# Editing an antibody Fv against a response regulator receiver domain

The binder covered a helical face of the target and the loops beside it, a surface where leucine, isoleucine and alanine side chains lay among glutamates and aspartates. The target was a response regulator receiver domain-containing protein from Fulvimarina manganoxydans.

Target sequence: MSMSVVIVEDEALIALDLEGIVEDAGFTVAGIAIDMAEALSIVAAAKVDVAIVDLRLAKGCSGLETARHLRMHHGVATLFVSGSMSEDLVRQALSLAPVGFVEKPFTPTQIRQPLDAAHYLKRHIAL

Starting Fv: VH: EVQLVESGGGLVQPGGSLRLSCAASGFTFSDSRMHWVRQAPGKGLEWVASIRVTSGATYYADSVKGRFTISADTSKNTAYLQMNSLRAEDTAVYYCARQDLFNLDYWGQGTLVTVSS VL: DIQMTQSPSSLSASVGDRVTITCRASQRVSYDGALAWYQQKPGKAPKLLIYSVTTLQSGVPSRFSGSRSGTDFTLTISSLQPEDFATYYCQQYKYSGRITFGQGTKVEIK

Folding the sequences together gives this model.
């Protein structure tokens, strides 16, 4: 197992579900966070390759801005998860070169496949 | 009803090995995350290891890494703790526990491991 | 690494007293749901008492309550009973099944 994942999700049960899916895919969970401050603290303390980020975090917190900070300051790519997304929000998210977008509710495969693809590309394309 | 029964504790010399078992019933073992927690005589609780039974993913406290191995056998609904290179500071009652959400909602009765010459 | 520091380490009180036990996290706790309290009587396994900071486990008397202020978590017994003689532990969940316990608070009845 070579890929480390942080989960940024304010709903506890969804965060636990994602944790299990990441582990079942053979990857490591570096931590879980409910907002940007916690996510940045986790990536500052450990190597993280990918973040799973809910675009709709708790009031006053933007998943898009969280992903932007993780990308710019730590080189962390994002798999976005959300219930629904406006066309404008998707356009803004694309500028971050995301791993993918997954709509809630999701299946384990819908989370695993983008992570597997990111892992493969990391190992084979970045060379 | 959920039941967890530990066994395999006993007296062992430093450097020795011992395998603990945790027989589980009353829930879907293959979907669970199981834990070992130990308590040295007169001391507090110390988390030791966990396993996500579904995938076999395992995690260890720094104090036992490289010496202890947690495992599970879904055909027997049993979790194990293989303890190698035992030291006096490993002397404790060892509990197995089931995780529900963020908590350990069911615990076994514990099994005593004594490491002394 | 997040450490959970309990205070006091022990206390002695009379039946009917109000007892307060505090657990301080060394860092912010991500979810309220990630903090629990356990009761352990001598010779017995720990028993889940309170989860999600304030929620009583089934069968736990209403004299037990939990609260939070910042990184300080409090267990209160409003009117101590003889059966409350025990050691109490707070617990935090980190992720991937990683758990940290406080060092415990022993409650003795005078």
């Amino acid at each position: 197992m070579s890929m480390s994942v942080v989960i940024v999700e304010d709903e506890a049960l969804i965060a636990l579900d994602l944790e299990g899916i990441v582990e079942d895919a053979g990857f490591t969970v570096a931590g879980i966070a409910i907002d940007m401050a916690e996510a940045l603290s986790i990536v500052a303390a450990a190597k993280v390759d990918v973040a799973i980020v809910d675009l709709r975090l708790a009031k006053g917190c933007s998943g898009l801005e969280t992903a932007r900070h993780l990308r710019m300051h730590h080189g962390v790519a994002t798999l976005f998860v959300s219930g629904s997304m406006s066309e404008d929000l998707v356009r803004q998210a694309l500028s971050l070169a995301p791993v993918g977008f997954v709509e809630k509710p999701f299946t384990p495969t819908q989370i695993r496949q983008p992570l597997d693809a990111a892992h493969y590309l990391k190992r084979h394309i970045a060379l | 009803e959920v039941q967890l029964v530990e066994s395999g504790g006993g007296l062992v010399q430093p450097g020795g090995s011992l395998r603990l078992s945790c027989a589980a019933s009353g829930f879907t073992f293959s979907d669970s995350r199981m834990h070992w927690v130990r308590q040295a005589p007169g001391k507090g609780l110390e988390w030791v290891a966990s396993i996500r039974v579904t995938s076999g993913a395992t995690y260890y406290a720094d104090s036992v890494k490289g010496r202890f191995t947690i495992s599970a056998d879904t055909s027997k609904n049993t979790a194990y703790l293989q303890m190698n290179s035992l030291r006096a500071e490993d002397t404790a009652v060892y509990y197995c526990a089931r995780q529900d959400l963020f908590n350990l909602d069911y615990w076994g009765q514990g099994t005593l491991v004594t490491v002394s010459s | 690494d997040i450490q959970m520091t309990q205070s006091p380490s022990s206390l002695s009180a009379s039946v009917g007293d109000r007892v307060t036990i505090t657990c301080r996290a060394s860092q912010r706790v991500s979810y309220d749901g990630a903090l629990a309290w356990y009761q352990q009587k001598p010779g017995k396994a720990p028993k889940l008492l309170i989860y999600s900071v304030t929620t009583l486990q089934s069968g736990v008397p209403s004299r037990f309550s939990g609260s939070r202020s910042g990184t300080d978590f409090t267990l209160t017994i409003s009117s101590l009973q003889p059966e409350d003689f025990a050691t109490y532990y707070c617990q935090q969940y980190k992720y991937s099944g990683r758990i940290t316990f406080g060092q415990g608070t022993k409650v003795e009845i005078k």

Nothing was measured in an assay; all structures and effects on binding were model predictions. Numbering runs sequentially along each chain and follows no antibody scheme. Binder residues are marked VH or VL, and all others belong to the target. Each trial was built on and compared with the current lead, the best design up to that point.

## 1. VH Ser55Ile

VH Ser55, in CDR-H2, lay against target Asp24 and hydrogen-bonded to it. Introducing isoleucine gave a decline in predicted binding, and the edit was dropped.

The isoleucine touched Glu23 and Asp24 but had no hydroxyl to offer, and VH Arg52 lost its packing against Gly20 and Glu23. A bulky nonpolar group probably suited this acidic spot poorly and disturbed the nearby arginine.

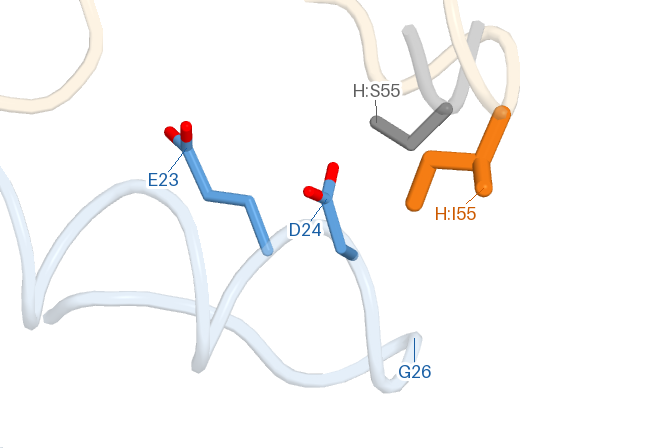
VH Ser55Ile beside target Glu23, Asp24 and Gly26, with the old side chain in gray, the new one in orange and target residues in blue. Dashes in these pictures mark polar contacts in a single prediction; a bond that most other predictions lack is treated as absent in the text.

## 2. VH Phe102Leu

The ring of VH Phe102, in CDR-H3, rested on target Ala12 and Leu16. Predicted binding worsened with leucine there, so phenylalanine stayed.

Leucine reached only Leu16, and the hydrogen bond from VH Ser55 to Asp24 also disappeared. The smaller side chain was apparently unable to span both nonpolar residues, which sat a helical turn apart.

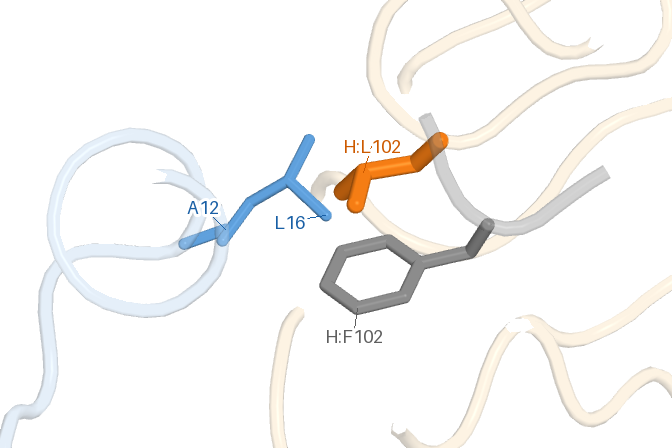
VH Phe102Leu with target Ala12 and Leu16.

## 3. VH Leu101Met

VH Leu101, also in CDR-H3, made contact with target Leu16. With methionine introduced, computed affinity held about steady, and the current lead was unchanged.

Methionine settled against Leu13 instead. Trading one nonpolar contact for another likely left the balance much as it was.

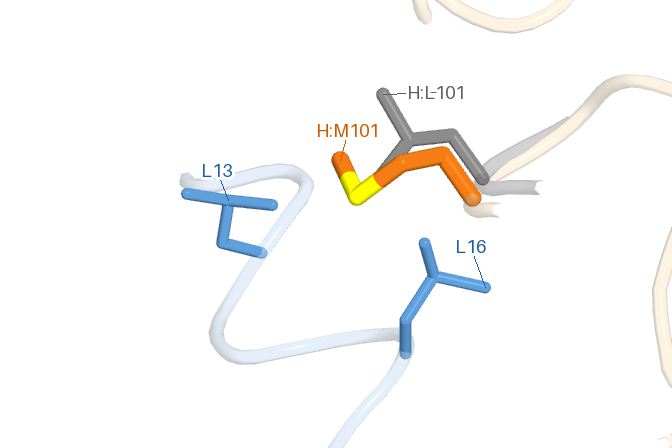
VH Leu101Met with target Leu13 and Leu16.

## 4. VH Arg33Leu

VH Arg33, in CDR-H1, formed salt bridges with both Glu19 and Glu23 on the target helix. Per the prediction, leucine here appeared to compromise binding severely, and it was discarded.

Leucine made no lasting contact with the target, while VH Arg52 switched its salt bridge from Asp24 to Glu19. The likely cost was leaving one arginine to serve an acidic cluster that had engaged two.

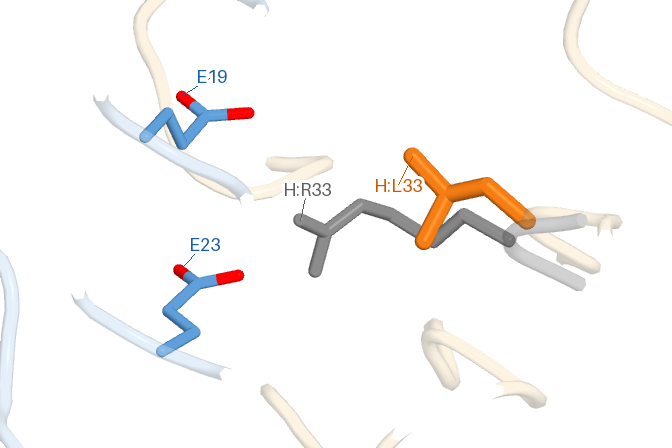
VH Arg33Leu with target Glu19 and Glu23.

## 5. VL Tyr95Phe

VL Tyr95, in CDR-L3, lay along target loop residues Val29, Ala30 and Gly31 and hydrogen-bonded to the Ala30 backbone. Introducing phenylalanine gave no real shift in modelled binding, and tyrosine was retained.

The ring moved onto Ala15, Leu16, Glu19 and Ile32. Hydrogen bonds from VH Ser55 to Asp24 and from VL Ser96 to Glu23 vanished along with the tyrosine's own, so the new packing may have compensated for the lost polar contacts.

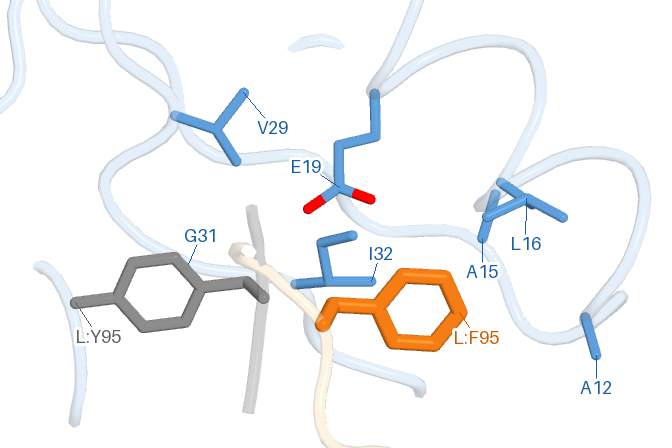
VL Tyr95Phe among target residues including Ala15, Leu16, Glu19, Val29, Gly31 and Ile32.

## 6. VL Ser30Trp

VL Ser30, in CDR-L1, made a hydrogen bond to target Glu38. Computed binding worsened with tryptophan, and the edit was set aside.

Tryptophan gave up that bond and leaned on Leu16 and Ile32. VL Tyr31 lost touch with Ile32, and the hydrogen bonds from VL Tyr95 to Ala30 and from VH Ser55 to Asp24 were gone. The large ring seemed to win its contacts at the expense of existing ones.

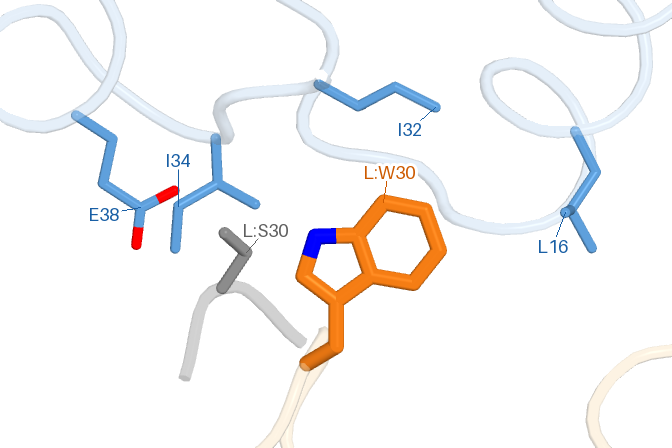
VL Ser30Trp with target Leu16, Ile32, Ile34 and Glu38.

## 7. VH Arg52Glu

VH Arg52, in CDR-H2, stretched across target Gly20 and Glu23 and formed a salt bridge with Asp24. With glutamate introduced, predicted affinity fell sharply, so arginine stayed.

The variant could not be placed reliably on the target, leaving its contacts unknown. Repulsion was a plausible cause, since the edit put a negative charge where a positive one had faced two carboxylates.

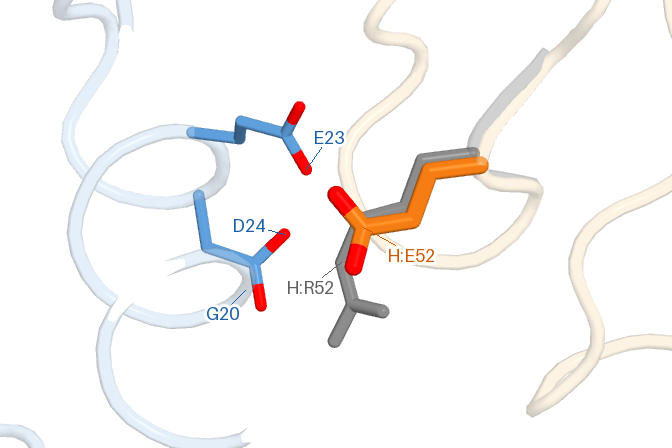
VH Arg52Glu laid onto the earlier design's pose, with target Gly20, Glu23 and Asp24.

## 8. VL Leu35Phe

VL Leu35, in CDR-L1, had no persistent contact with the target. Per the model, phenylalanine here appeared to boost binding, and this variant became the current lead.

Phenylalanine did not engage the target either, so direct contacts did not explain the gain. An effect on packing within VL was possible but unproven.

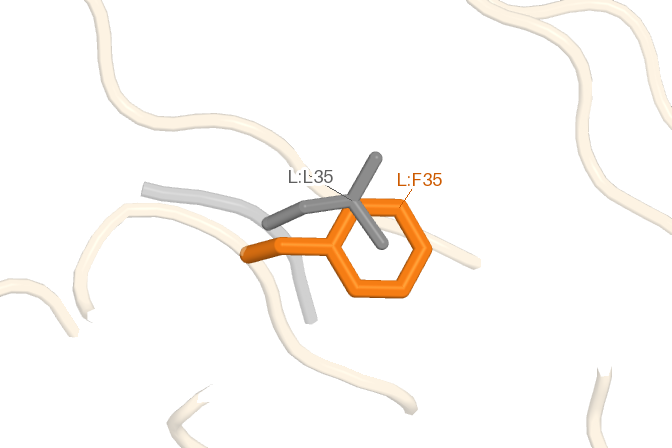
VL Leu35Phe, with no target residue near enough to be drawn.

## 9. VL Tyr31Phe

In the current lead, VL Tyr31 of CDR-L1 nestled among target Asp10, Ala12, Ala15, Ile32 and Ile34 and hydrogen-bonded to the Glu9 backbone. Introducing phenylalanine left predicted binding about where it was, and the edit was not adopted.

The ring kept all its packing partners and added Glu11, while the hydrogen bond went with the hydroxyl. This suggested that the ring did most of the work.

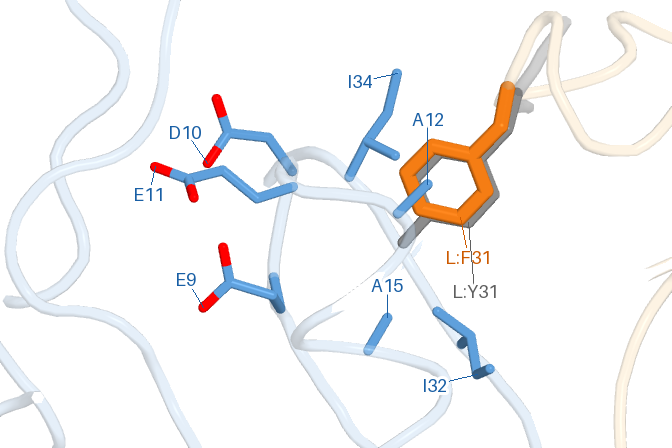
VL Tyr31Phe with target Glu9 through Ala12, Ala15, Ile32 and Ile34.

## 10. VL Tyr31Ile

The same VL Tyr31, with its broad packing and its bond to Glu9, was next changed to isoleucine. Modelled binding worsened, and tyrosine remained.

Isoleucine touched only Ala12, and VL Tyr93 came away from Leu16. Set beside the phenylalanine result, this implied that nonpolar character was not enough and that the site needed the reach and flat face of an aromatic ring.

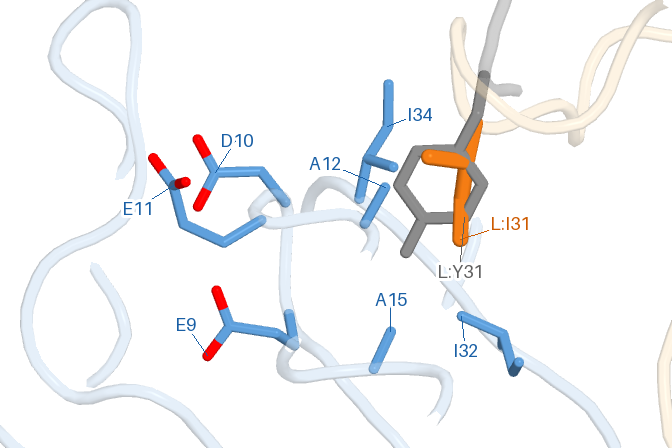
VL Tyr31Ile with target Glu9 through Ala12, Ala15, Ile32 and Ile34.

## 11. VL Ser96Lys

VL Ser96, in CDR-L3, hydrogen-bonded to target Glu19 through its backbone and to Glu23 through its side chain. With lysine introduced, computed affinity fell steeply, and the edit was rejected.

The bond to Glu19 survived, but the one to Glu23 did not. Lysine formed no salt bridge, instead lying against Val29 and bonding to its backbone, while VL Tyr95 lost its own Val29 contact. Despite the acids nearby, the position probably lacked room for a long cationic side chain.

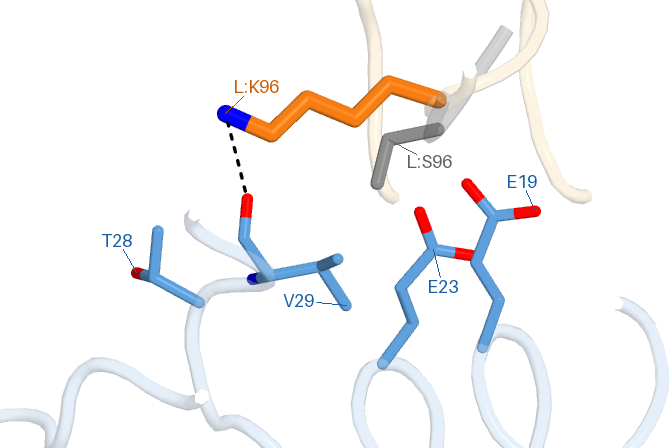
VL Ser96Lys with target Glu19, Glu23, Thr28 and Val29.

## 12. VL Tyr95Asp

VL Tyr95 now covered the target loop from Val29 to Ile32 and still bonded to the Ala30 backbone. Per the prediction, aspartate appeared to compromise binding, and it was not kept.

Aspartate touched only Gly31 and Ile32 and lacked the hydrogen bond. Because phenylalanine had been tolerated without that bond, the likelier causes were the missing ring and an added negative charge near an acidic surface.

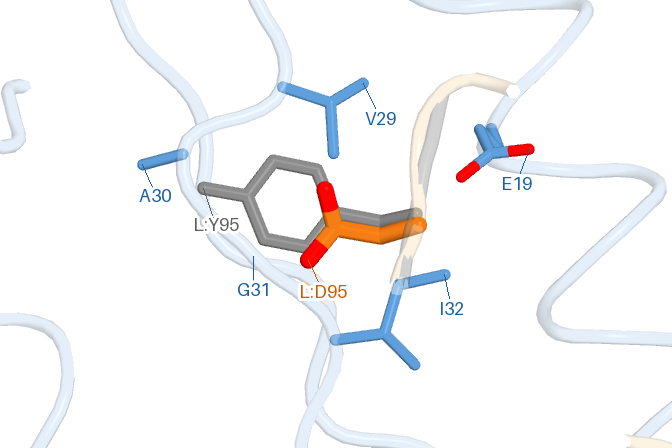
VL Tyr95Asp with target Glu19 and Val29 through Ile32.

## 13. VH Thr54Ser/VH Ala57Ser/VL Lys94Arg

In CDR-H2, VH Thr54 only grazed target Asp24, and VH Ala57 just brushed Glu23. VL Lys94, in CDR-L3, had no stable target contact. Introducing the two serines and the arginine together gave an improvement in predicted binding, and all three entered the current lead.

VH Ser54 hydrogen-bonded to Asp24 and VH Ser57 sat against Glu23, whereas VL Arg94 found no steady partner on the target. VH Ser55 gained packing against Glu23 as VH Tyr59 lost it. Small hydroxyl side chains may have fitted these carboxylates better, but no single edit could be credited.

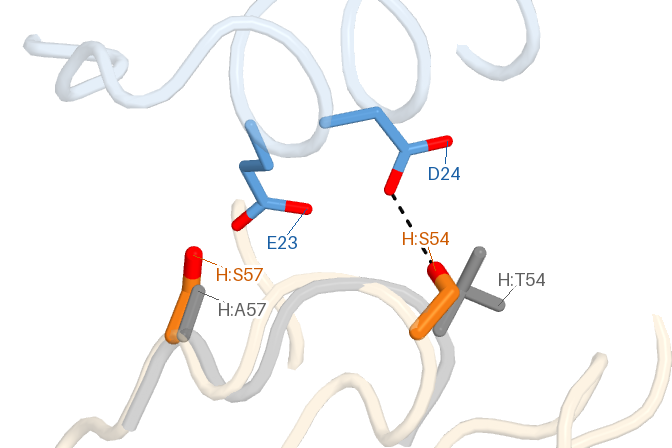
VH Thr54Ser/VH Ala57Ser with target Glu23 and Asp24.

## 14. VH Arg33His

VH Arg33 still bridged target Glu19 and Glu23. Computed binding worsened with histidine, so arginine was retained.

Histidine, shorter and mostly uncharged at neutral pH, held no consistent contact. VH Arg52 took over both glutamates but abandoned Gly20 and its salt bridge with Asp24. As with leucine at this position, one arginine apparently could not do the work of two.

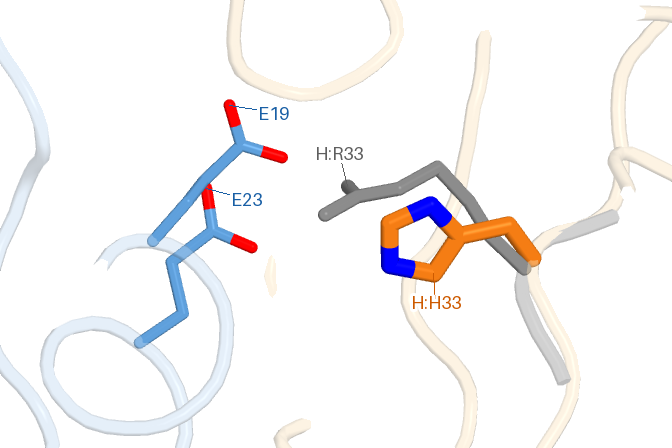
VH Arg33His with target Glu19 and Glu23.

## 15. VL Gly33Glu

VL Gly33, in CDR-L1, made no regular contact with the target. With glutamate introduced, modelled affinity rose, and the variant became the current lead.

The glutamate rested against Ala12, and VH Tyr59 regained its packing against Glu23. It formed no salt bridge with the target, so the gain may have come from extra contact surface or from a less flexible loop once glycine was replaced.

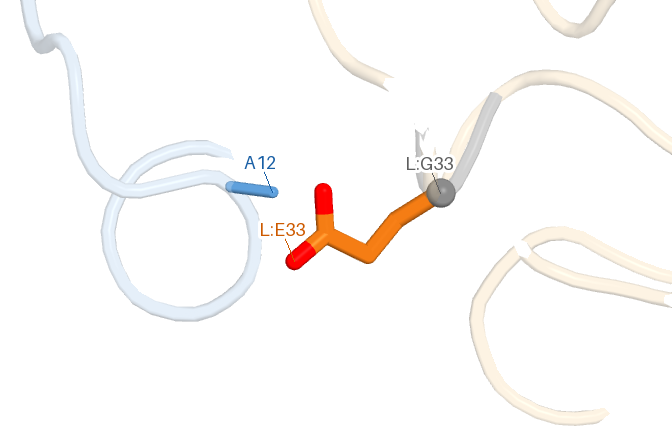
VL Gly33Glu with target Ala12.

## 16. VL Tyr95Pro

VL Tyr95, still lying along target Val29 to Ile32 and bonded to Ala30, was changed to proline. Per the model, this appeared to compromise binding heavily, and the edit was dropped.

Proline touched only Ile32, and an extra hydrogen bond from VL Ser96 to Glu19 did not make up the loss. Besides removing the aromatic ring, proline restricts the backbone and may have distorted CDR-L3.

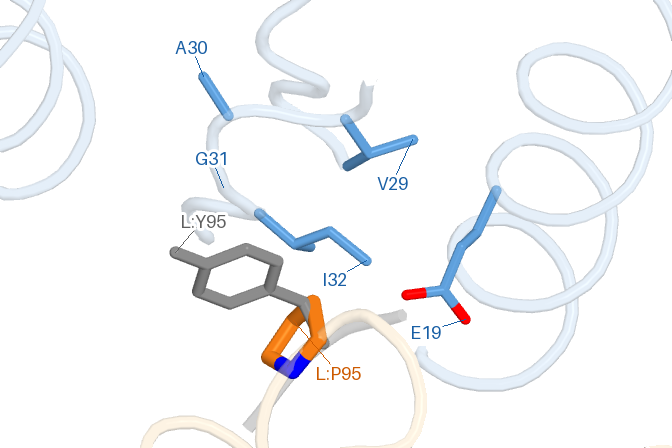
VL Tyr95Pro with target Glu19 and Val29 through Ile32.

## The resulting design

The best design came from trial 15 and carried VH Thr54Ser/Ala57Ser and VL Gly33Glu/Leu35Phe/Lys94Arg. It was predicted to bind far better than the starting Fv, and its interface was modelled with confidence.

Final Fv: VH: EVQLVESGGGLVQPGGSLRLSCAASGFTFSDSRMHWVRQAPGKGLEWVASIRVSSGSTYYADSVKGRFTISADTSKNTAYLQMNSLRAEDTAVYYCARQDLFNLDYWGQGTLVTVSS VL: DIQMTQSPSSLSASVGDRVTITCRASQRVSYDEAFAWYQQKPGKAPKLLIYSVTTLQSGVPSRFSGSRSGTDFTLTISSLQPEDFATYYCQQYRYSGRITFGQGTKVEIK

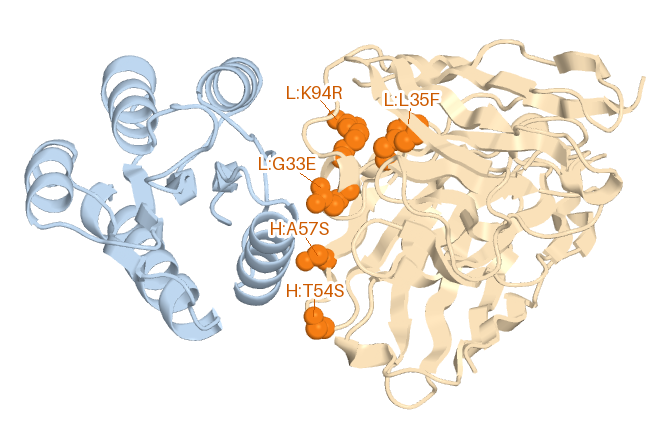
The whole final complex, with the target in pale blue, the binder in pale orange and side chains that differ from the start as orange spheres.

## What this target wanted from a binder

The predictions favored arginines at VH 33 and VH 52 facing the acidic cluster of Glu19, Glu23 and Asp24. Around them they favored small polar side chains, with serines at VH 55 and VL 96 and, as part of a combined change, at VH 54 and VH 57. Another serine, at VL 30, bonded to Glu38.

On the less polar surface they favored aromatic rings: VH Phe102 over Ala12 and Leu16, VL Tyr31 among Ala12, Ala15, Ile32 and Ile34, and VL Tyr95 along Val29 to Ile32. Phenylalanine could stand in for either tyrosine, as could methionine for VH Leu101. In the final model, VH Tyr59 bonded to Glu23, VL Tyr93 bonded to Glu19, and VL Arg28 formed salt bridges with Asp35 and Glu38, though none of these three was tested by an edit.

The predicted gains came from positions that had touched the target little or not at all. The predictions argued against replacing either VH arginine with a shorter neutral or acidic residue, exchanging the contact rings for nonaromatic side chains (especially proline at VL 95), and adding bulk at VH 55, VL 30 or VL 96, even when a positive charge looked complementary to the target.